What stands out where the binder meets this target? A lone tyrosine, the only aromatic residue of a site otherwise full of acids. The target is a DUF2283 domain-containing protein from Geminocystaceae, and the binder is a nanobody. The structures and the binding effects described here are all computed; nothing has been measured in a laboratory.

The target's sequence: MIGVTNMIRISEYDPEVDAIYVQLHEDDVLDSEEIEKGIIVDYNKYNKVIGFELLGIRNISISSLQSLKSLLSSDEIAMLQEFNIFSQIFLMVF
The starting nanobody: DVQLQASGGGSVQAGGSLRLSCVASQNIDNVLFMGWYRQVPGSQRERVALIIGRRIHYAGSVEGRFTISRDNAKNSIYLQMNNLKPEDSAVYYCRADFGGDYWGQGTQVTVSS

The two are predicted to dock like this:
Amino acid sequence: MIGVTNMIRISEYDPEVDAIYVQLHEDDVLDSEEIEKGIIVDYNKYNKVIGFELLGIRNISISSLQSLKSLLSSDEIAMLQEFNIFSQIFLMVF
Amino acid sequence: DVQLQASGGGSVQAGGSLRLSCVASQNIDNVLFMGWYRQVPGSQRERVALIIGRRIHYAGSVEGRFTISRDNAKNSIYLQMNNLKPEDSAVYYCRADFGGDYWGQGTQVTVSS
Repeated sequence: MIGVTNMIRISEYDPEVDAIYVQLHEDDVLDSEEIEKGIIVDYNKYNKVIGFELLGIRNISISSLQSLKSLLSSDEIAMLQEFNIFSQIFLMVF
Repeated sequence: DVQLQASGGGSVQAGGSLRLSCVASQNIDNVLFMGWYRQVPGSQRERVALIIGRRIHYAGSVEGRFTISRDNAKNSIYLQMNNLKPEDSAVYYCRADFGGDYWGQGTQVTVSS
């Protein structure tokens, strides 16, 4: 599965906005859902999670992050933990 | 190597409009972070409007007056500035993330009362 060409990309961070976007797969967004306060998930036409936005990162609860984690594959979680923002802020969940 | 070319600045009277353009030397289809900052001499650059993923974030001082947009076919982002105020006078810089952080050279906006 790791040989699949899904490159995870994370946007730059502006501290005044306090938001990032994470692209899990390069695909067209058909629908979006705010699954928790500050967590908006993007889906393709096959109802696959292809990206998500974190808003108000400094205030996102652990339970909200666990809801997001439940939508991700173990490979995606492992790749996210390689990014500093996830390893430092979200270590207990990811 | 990526280059960002900003243009469209100028002088207008308060209440006027300007449209800034920023043309990238590479395709912007997959850019996840882009937008406009501004700087008054002696101050730090401040965020004006950013596109992060699919969502747009404005500074409170410009919300309702400024509109950011992108045109992927032209590798461009725009800032439509309406109802300009003297406080909007600054050098405006575009910024984009092409796997690295890139800035345009800036374009001067001067709003006279």

How does the starting design sit on that surface? Residues are numbered sequentially along each chain, not by an antibody scheme. The tyrosine is the target's Y21, on a strand beside A19, I20, I40 and L55. Around it lie the acids E12, D14, E16, E26, D42 and E53. In the model, the binder's CDR1 reaches R9, E12 and D14, its CDR2 covers the strands, and its CDR3 lies near E12. This design is the first baseline.

## Mutant 1: F33K + H57Y

What if F33 in CDR1 becomes lysine while H57 in CDR2 becomes tyrosine?

The predicted affinity is far lower, and the baseline stays. There, F33 packs against the target's E12 and D14, while H57 touches V17 and hydrogen-bonds E53. The mutant yields no pose the model trusts, so its new contacts can't be read. A lysine near two acids looks reasonable on charge alone, so the contacts leave this failure unexplained.

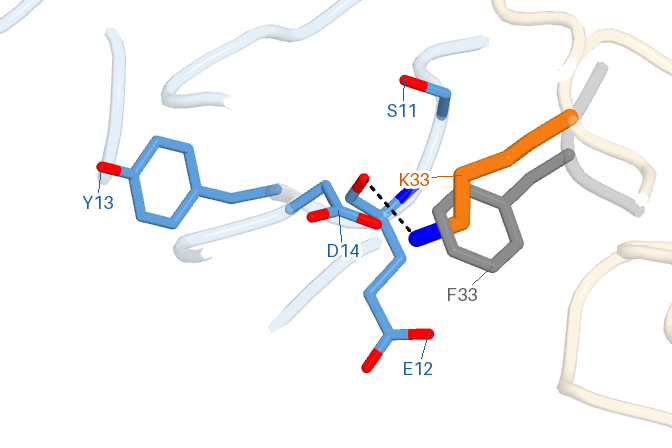
Close-up of F33K, with the old side chain in gray, the new one in orange and the target's S11, E12, Y13 and D14 in blue. Throughout, dashed lines are the polar contacts of just the one model drawn; a bond that most other predictions lack is treated as absent in the text.

## Mutant 2: F33K + R54H

Does lysine at 33 fare differently when R54, in CDR2, becomes histidine?

The modelled interface is about as good as before, so the baseline is kept. K33 forms salt bridges with the target's E12 and D14, where F33 only packed. H54 gives up R54's salt bridge with D42 but keeps V29 and adds Y21. Elsewhere, N30 now packs against R9 and L32 against I10, while Y37 and L50 lose D14 and D97 loses its packing on E12. Gains and losses probably cancel.

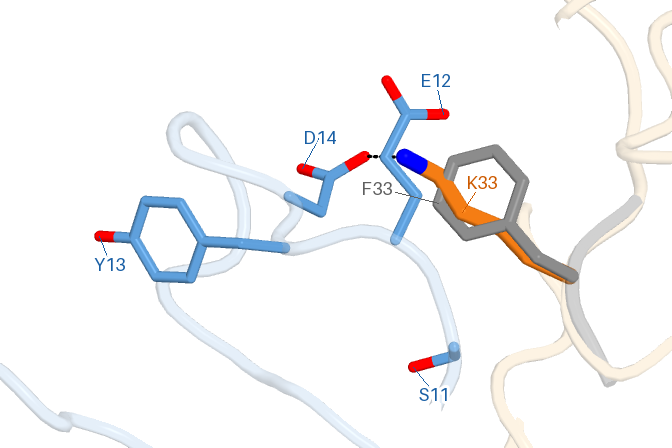
Close-up of F33K beside the target's S11, E12, Y13 and D14.

## Mutant 3: R55Y + R95Y

Can tyrosine replace two arginines, R55 in CDR2 and R95 in CDR3?

This mutant is expected to be a far weaker binder, and the baseline is unchanged. R55 packs on the target's I40 and E53 and forms salt bridges with D42 and E53; R95 makes only marginal contact with E12. With tyrosines in place, the model loses confidence in how the chains meet. Giving up positive charge opposite acids is a likely cause, though the two changes aren't separated.

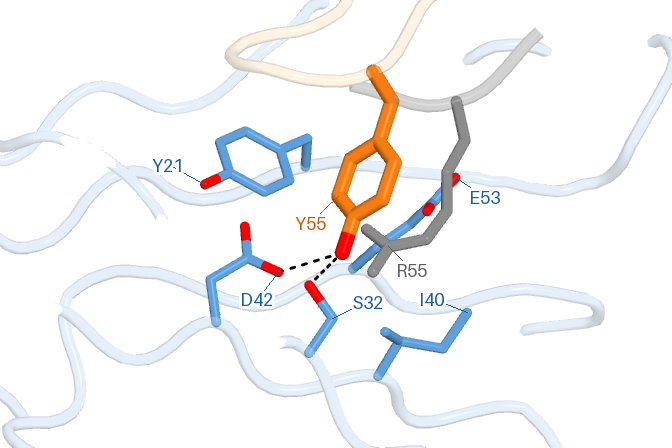
Close-up of R55Y beside the target's Y21, S32, I40, D42 and E53.

## Mutant 4: F33W + L50Y + I52G

What do two larger aromatics, at 33 in CDR1 and 50 in CDR2, do alongside a glycine at 52 in CDR2?

They come with a far lower predicted affinity, so this mutant is dropped. In the baseline, F33 packs on E12 and D14, L50 on D14, and I52 on V17 and I20, all target residues. None of these contacts can be confirmed in the mutant. Glycine has no side chain to cover V17 and I20, which may matter, but the larger aromatics could be at fault too.

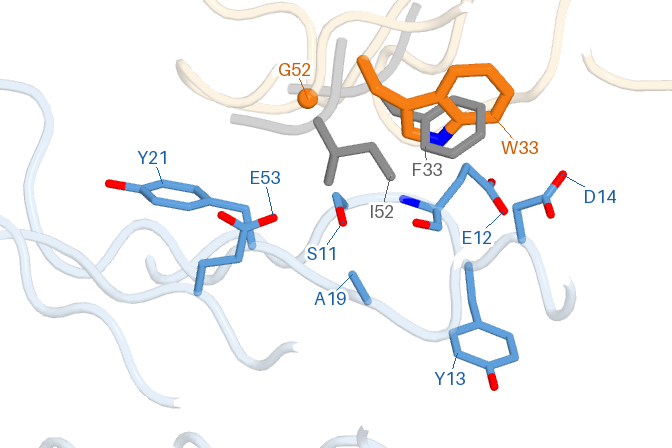
Close-up of F33W and I52G, laid onto the earlier design's pose, with the target's S11, E12, Y13, D14, A19, Y21 and E53.

## Mutant 5: I52V + R55Y

Is a gentler trim at I52 tolerated if R55, also in CDR2, becomes tyrosine?

By the score, this mutant is far inferior, and the baseline holds. I52 covers the target's V17 and I20; R55 pairs with D42 and E53 and packs on I40. No dependable arrangement emerges after the changes. Valine is only slightly smaller than isoleucine, so the lost arginine charge is the more obvious suspect, but not a proven one.

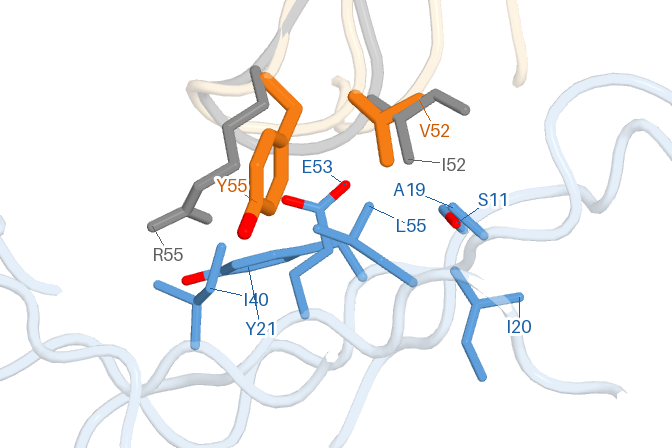
Close-up of R55Y and I52V, laid onto the earlier design's pose, with the target's S11, A19, I20, Y21, I40, E53 and L55.

## Mutant 6: L32F + R54K + D97E

What follows from three conservative-looking changes, one in each CDR?

They are predicted to weaken binding severely, and the baseline remains. L32 in CDR1 packs on the target's R9, S11, Y21 and Q23. R54 in CDR2 pairs with D42 and packs on V29. D97 in CDR3 packs on E12 despite their like charges. The mutant's interface can't be modelled reliably. Since R54K and D97E both preserve charge, charge loss can't be the reason; the bulkier side chains at 32 and 97 might fit poorly.

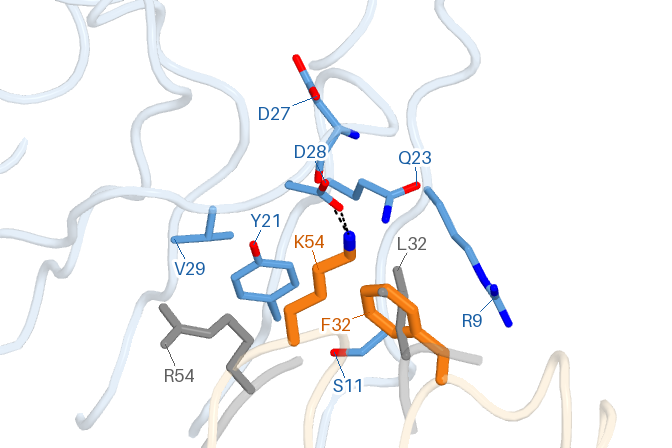
Close-up of L32F and R54K beside the target's R9, S11, Y21, Q23, D27, D28 and V29.

## Mutant 7: V31Y + D97I

Would it help to enlarge V31 in CDR1 and remove the charge of D97 in CDR3?

The modelled interface deteriorates sharply, so nothing is carried forward. V31 has only a slight contact with the target's R9, and D97 packs on E12, an acid facing an acid. Easing that repulsion sounds useful, yet the mutant has no credible pose. The contacts don't say why, or which change is responsible.

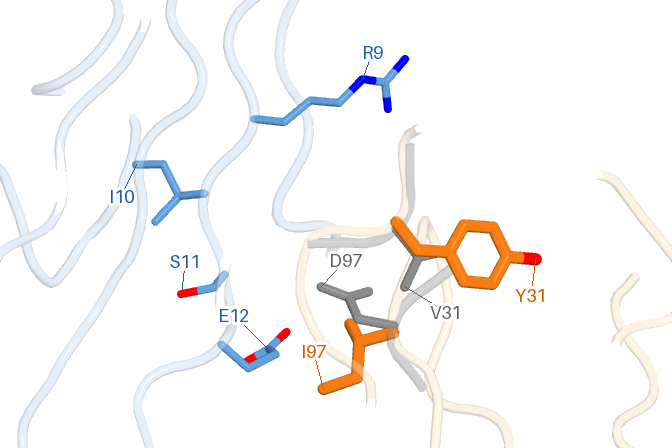
Close-up of D97I and V31Y beside the target's R9, I10, S11 and E12.

## Mutant 8: F33Y + G53A

How much can one hydroxyl at 33 in CDR1 and one methyl at 53 in CDR2 matter?

A great deal, by this prediction: the mutant is expected to bind far more weakly, and the baseline stands. F33 packs on the target's E12 and D14, while G53 just grazes Y21. The model can't place the altered binder with confidence. Both changes are small, and the contacts offer no clear explanation.

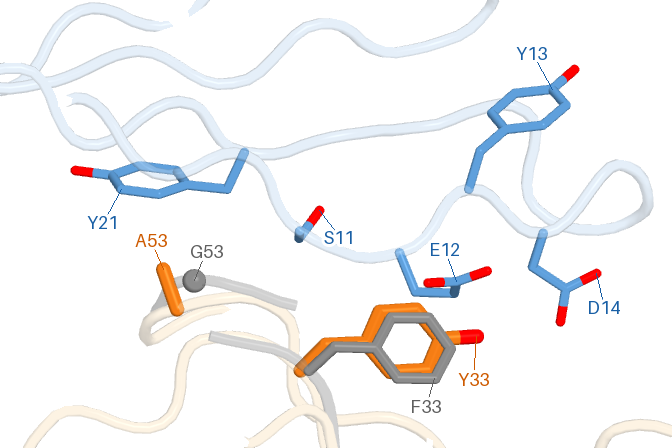
Close-up of F33Y and G53A beside the target's S11, E12, Y13, D14 and Y21.

## Mutant 9: F33H + R55S + D97Y

Can histidine at 33, serine at 55 and tyrosine at 97 rebuild the contacts of all three CDRs?

Predicted affinity falls far below the baseline, which is retained. The originals are F33 against the target's E12 and D14, R55 against I40, D42 and E53, and D97 against E12. Their replacements have no contacts that can be trusted. Serine is short and uncharged, so it can't replace R55's salt bridges, a plausible but unisolated reason.

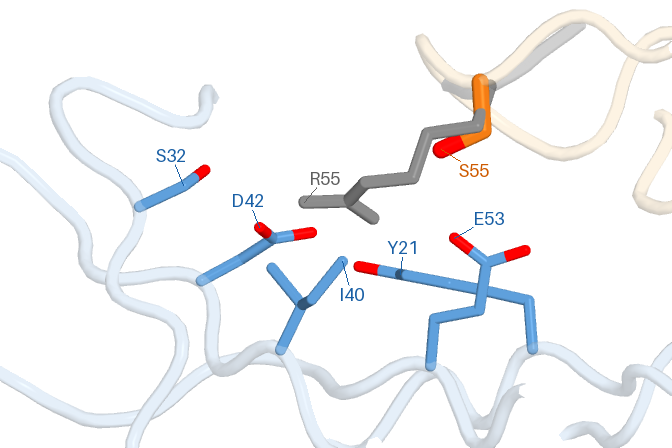
Close-up of R55S, laid onto the earlier design's pose, with the target's Y21, S32, I40, D42 and E53.

## Mutant 10: I52L + H57Y

What if CDR2 takes leucine at 52 and tyrosine at 57?

This mutant is much inferior by the score, and the baseline doesn't move. I52 packs on the target's V17 and I20; H57 also meets V17 and hydrogen-bonds E53. No convincing pose survives the pair of changes. Leucine matches isoleucine in size and greasiness but not in shape, so a poorer fit is possible, though only a guess.

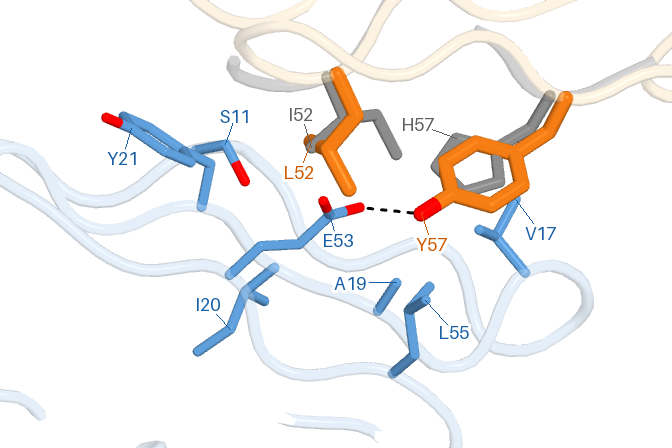
Close-up of I52L and H57Y beside the target's S11, V17, A19, I20, Y21, E53 and L55.

## Mutant 11: F33N + R55H

Do polar side chains serve at both 33 in CDR1 and 55 in CDR2?

The computed result is a far weaker binder, so the baseline is still the starting design. F33 had packed on the target's E12 and D14, and R55 had paired with D42 and E53. The mutant's contacts are too uncertain to describe. Histidine is usually mostly neutral, so a weaker attraction to those acids may contribute, as may the smaller, polar asparagine.

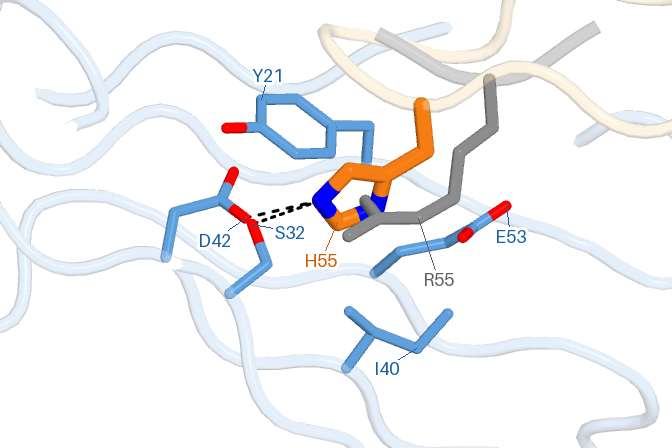
Close-up of R55H beside the target's Y21, S32, I40, D42 and E53.

## Mutant 12: R54H + H57Y

What happens when CDR2 carries histidine at 54 together with tyrosine at 57?

The pair is predicted to strengthen binding, and this mutant becomes the new baseline. H54 loses the salt bridge with the target's D42, keeps V29 and gains Y21. Y57 keeps V17 and the hydrogen bond to E53, and now also packs on A19, E53 and L55. The broader aromatic side chain probably covers more of the greasy strand surface. R54H brought no gain beside F33K, which points towards H57Y without proving its share.

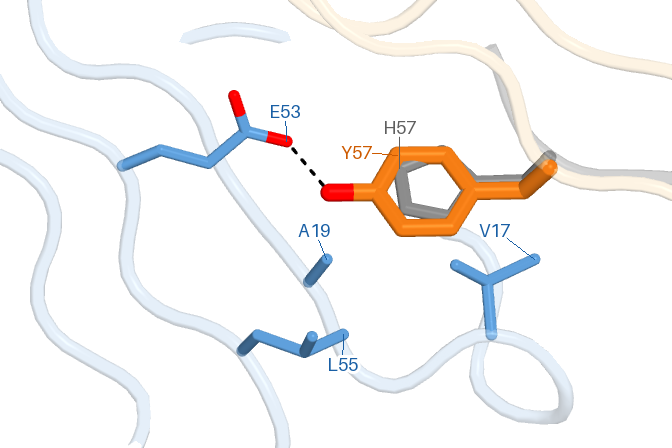
Close-up of H57Y beside the target's V17, A19, E53 and L55.

## Mutant 13: F33K + I52L

Does the new baseline accept lysine at 33 in CDR1 and leucine at 52 in CDR2?

The modelled interface is far worse, and the baseline keeps F33 and I52. These pack on the target's E12 and D14, and on V17 and I20, respectively. The mutant gives no reliable pose. K33 found acidic partners in an earlier mutant, so its charge alone doesn't explain the loss; the changed shape at 52 may.

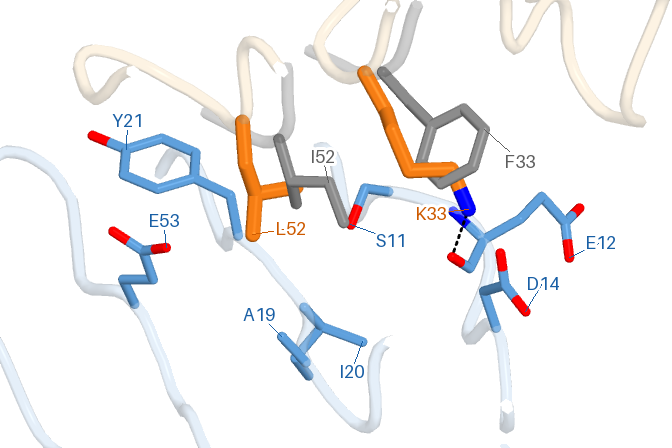
Close-up of I52L and F33K beside the target's S11, E12, D14, A19, I20, Y21 and E53.

## Mutant 14: I52L + I56T

And if leucine at 52 is paired with threonine at 56, also in CDR2?

Binding is predicted to be much weaker, and the baseline is untouched. I52 packs on the target's V17 and I20, whereas I56 has no lasting contact with the target. Once more the model finds no pose worth trusting. The direct contacts point to 52, but I56T might disturb the loop itself, so the cause stays open.

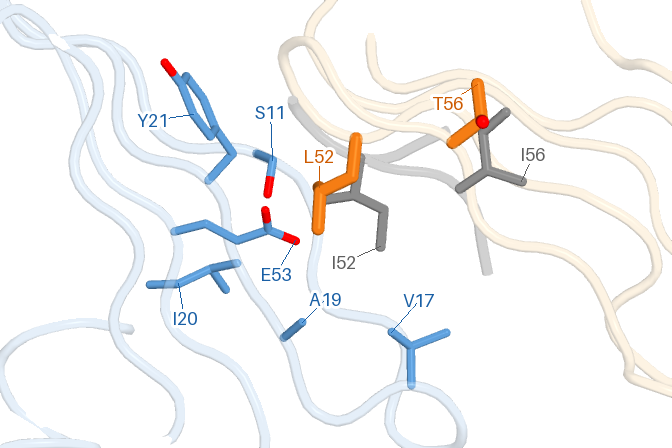
Close-up of I52L and I56T beside the target's S11, V17, A19, I20, Y21 and E53.

## Mutant 15: D29S + G100D + D101G

What if D29 in CDR1 becomes serine while, in CDR3, the glycine and aspartate at 100 and 101 trade places?

The mutant is superior by the score and becomes the baseline. Position 29 has no steady target contact before or after, and neither does position 100. D101 had sat near the target's E12, acid against acid; G101 only brushes it. Less repulsion there is a reasonable inference, but the three changes weren't tested apart.

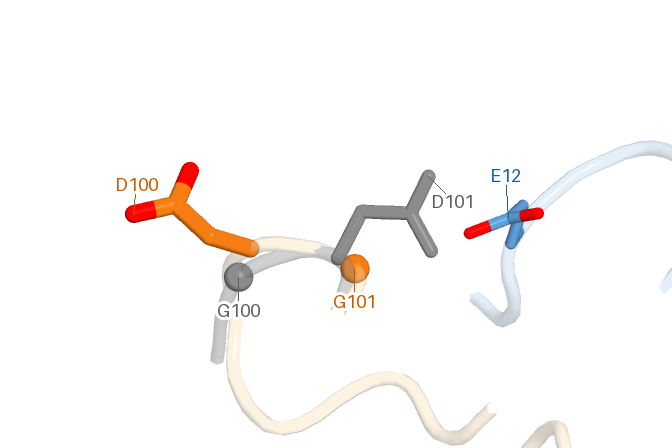
Close-up of D101G and G100D beside the target's E12.

## Mutant 16: N30D + F33N + R55N

Can the improved baseline take an acid at 30 and asparagine at 33, both in CDR1, plus asparagine at 55 in CDR2?

It is expected to bind far more weakly with them, so the baseline stays. N30 packs on the target's E26 and hydrogen-bonds R9 and Q23, with a further bond from its backbone to R9. F33 packs on E12 and D14, and R55 on I40 and E53. None of this can be traced in the mutant. An added acid near E26 and a lost positive charge near E53 are both plausible causes.

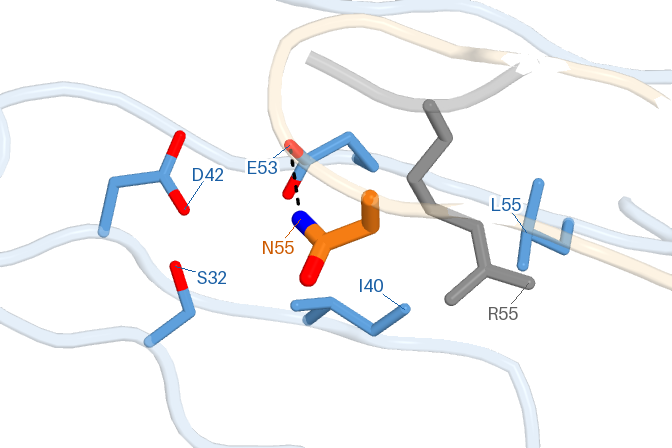
Close-up of R55N beside the target's S32, I40, D42, E53 and L55.

## The resulting design

Which design is best overall? It is the mutant that joined D29S + G100D + D101G to R54H + H57Y, and its predicted affinity is far higher than the starting design's.

The final nanobody: DVQLQASGGGSVQAGGSLRLSCVASQNISNVLFMGWYRQVPGSQRERVALIIGHRIYYAGSVEGRFTISRDNAKNSIYLQMNNLKPEDSAVYYCRADFGDGYWGQGTQVTVSS

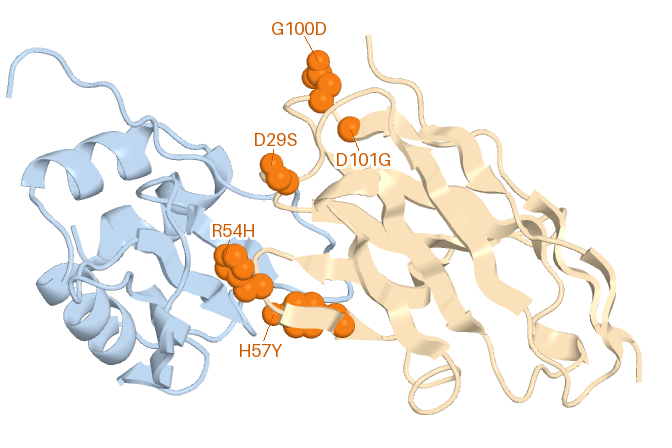
The whole final complex, with the target in pale blue, the binder in pale orange and the side chains that differ from the start as orange spheres.

## What this target wants from a binder

Which positions carry the modelled interface? In CDR2, the predictions favor a broad aromatic at 57, where Y57 covers V17, A19 and L55 and hydrogen-bonds E53. Position 54 doesn't need a positive charge, since histidine serves there against Y21 and V29. Arginine is the safest choice at 55, near I40 and E53: tyrosine, serine, histidine and asparagine all appear in failed mutants, though always with other changes. Isoleucine at 52 suits V17 and I20; glycine, valine and leucine failed there, again never alone.

What about the rest? In CDR1, N30 bonds R9 and Q23, L32 packs on R9, S11 and Y21, and F33 lies against E12 and D14. Lysine at 33 held its own once, beside R54H, but failed in two other pairings. Framework R47 pairs with E16, and Y37 hydrogen-bonds D14.

What should be avoided? Needless acids near E12 are a reasonable concern, and R95 pairs with that residue in the final model. Yet D97 also hydrogen-bonds E12's backbone, and no mutant that replaced it did well, so not every acid there is a flaw. Above all, the predictions favor keeping F33, I52 and R55 while improving the positions around them.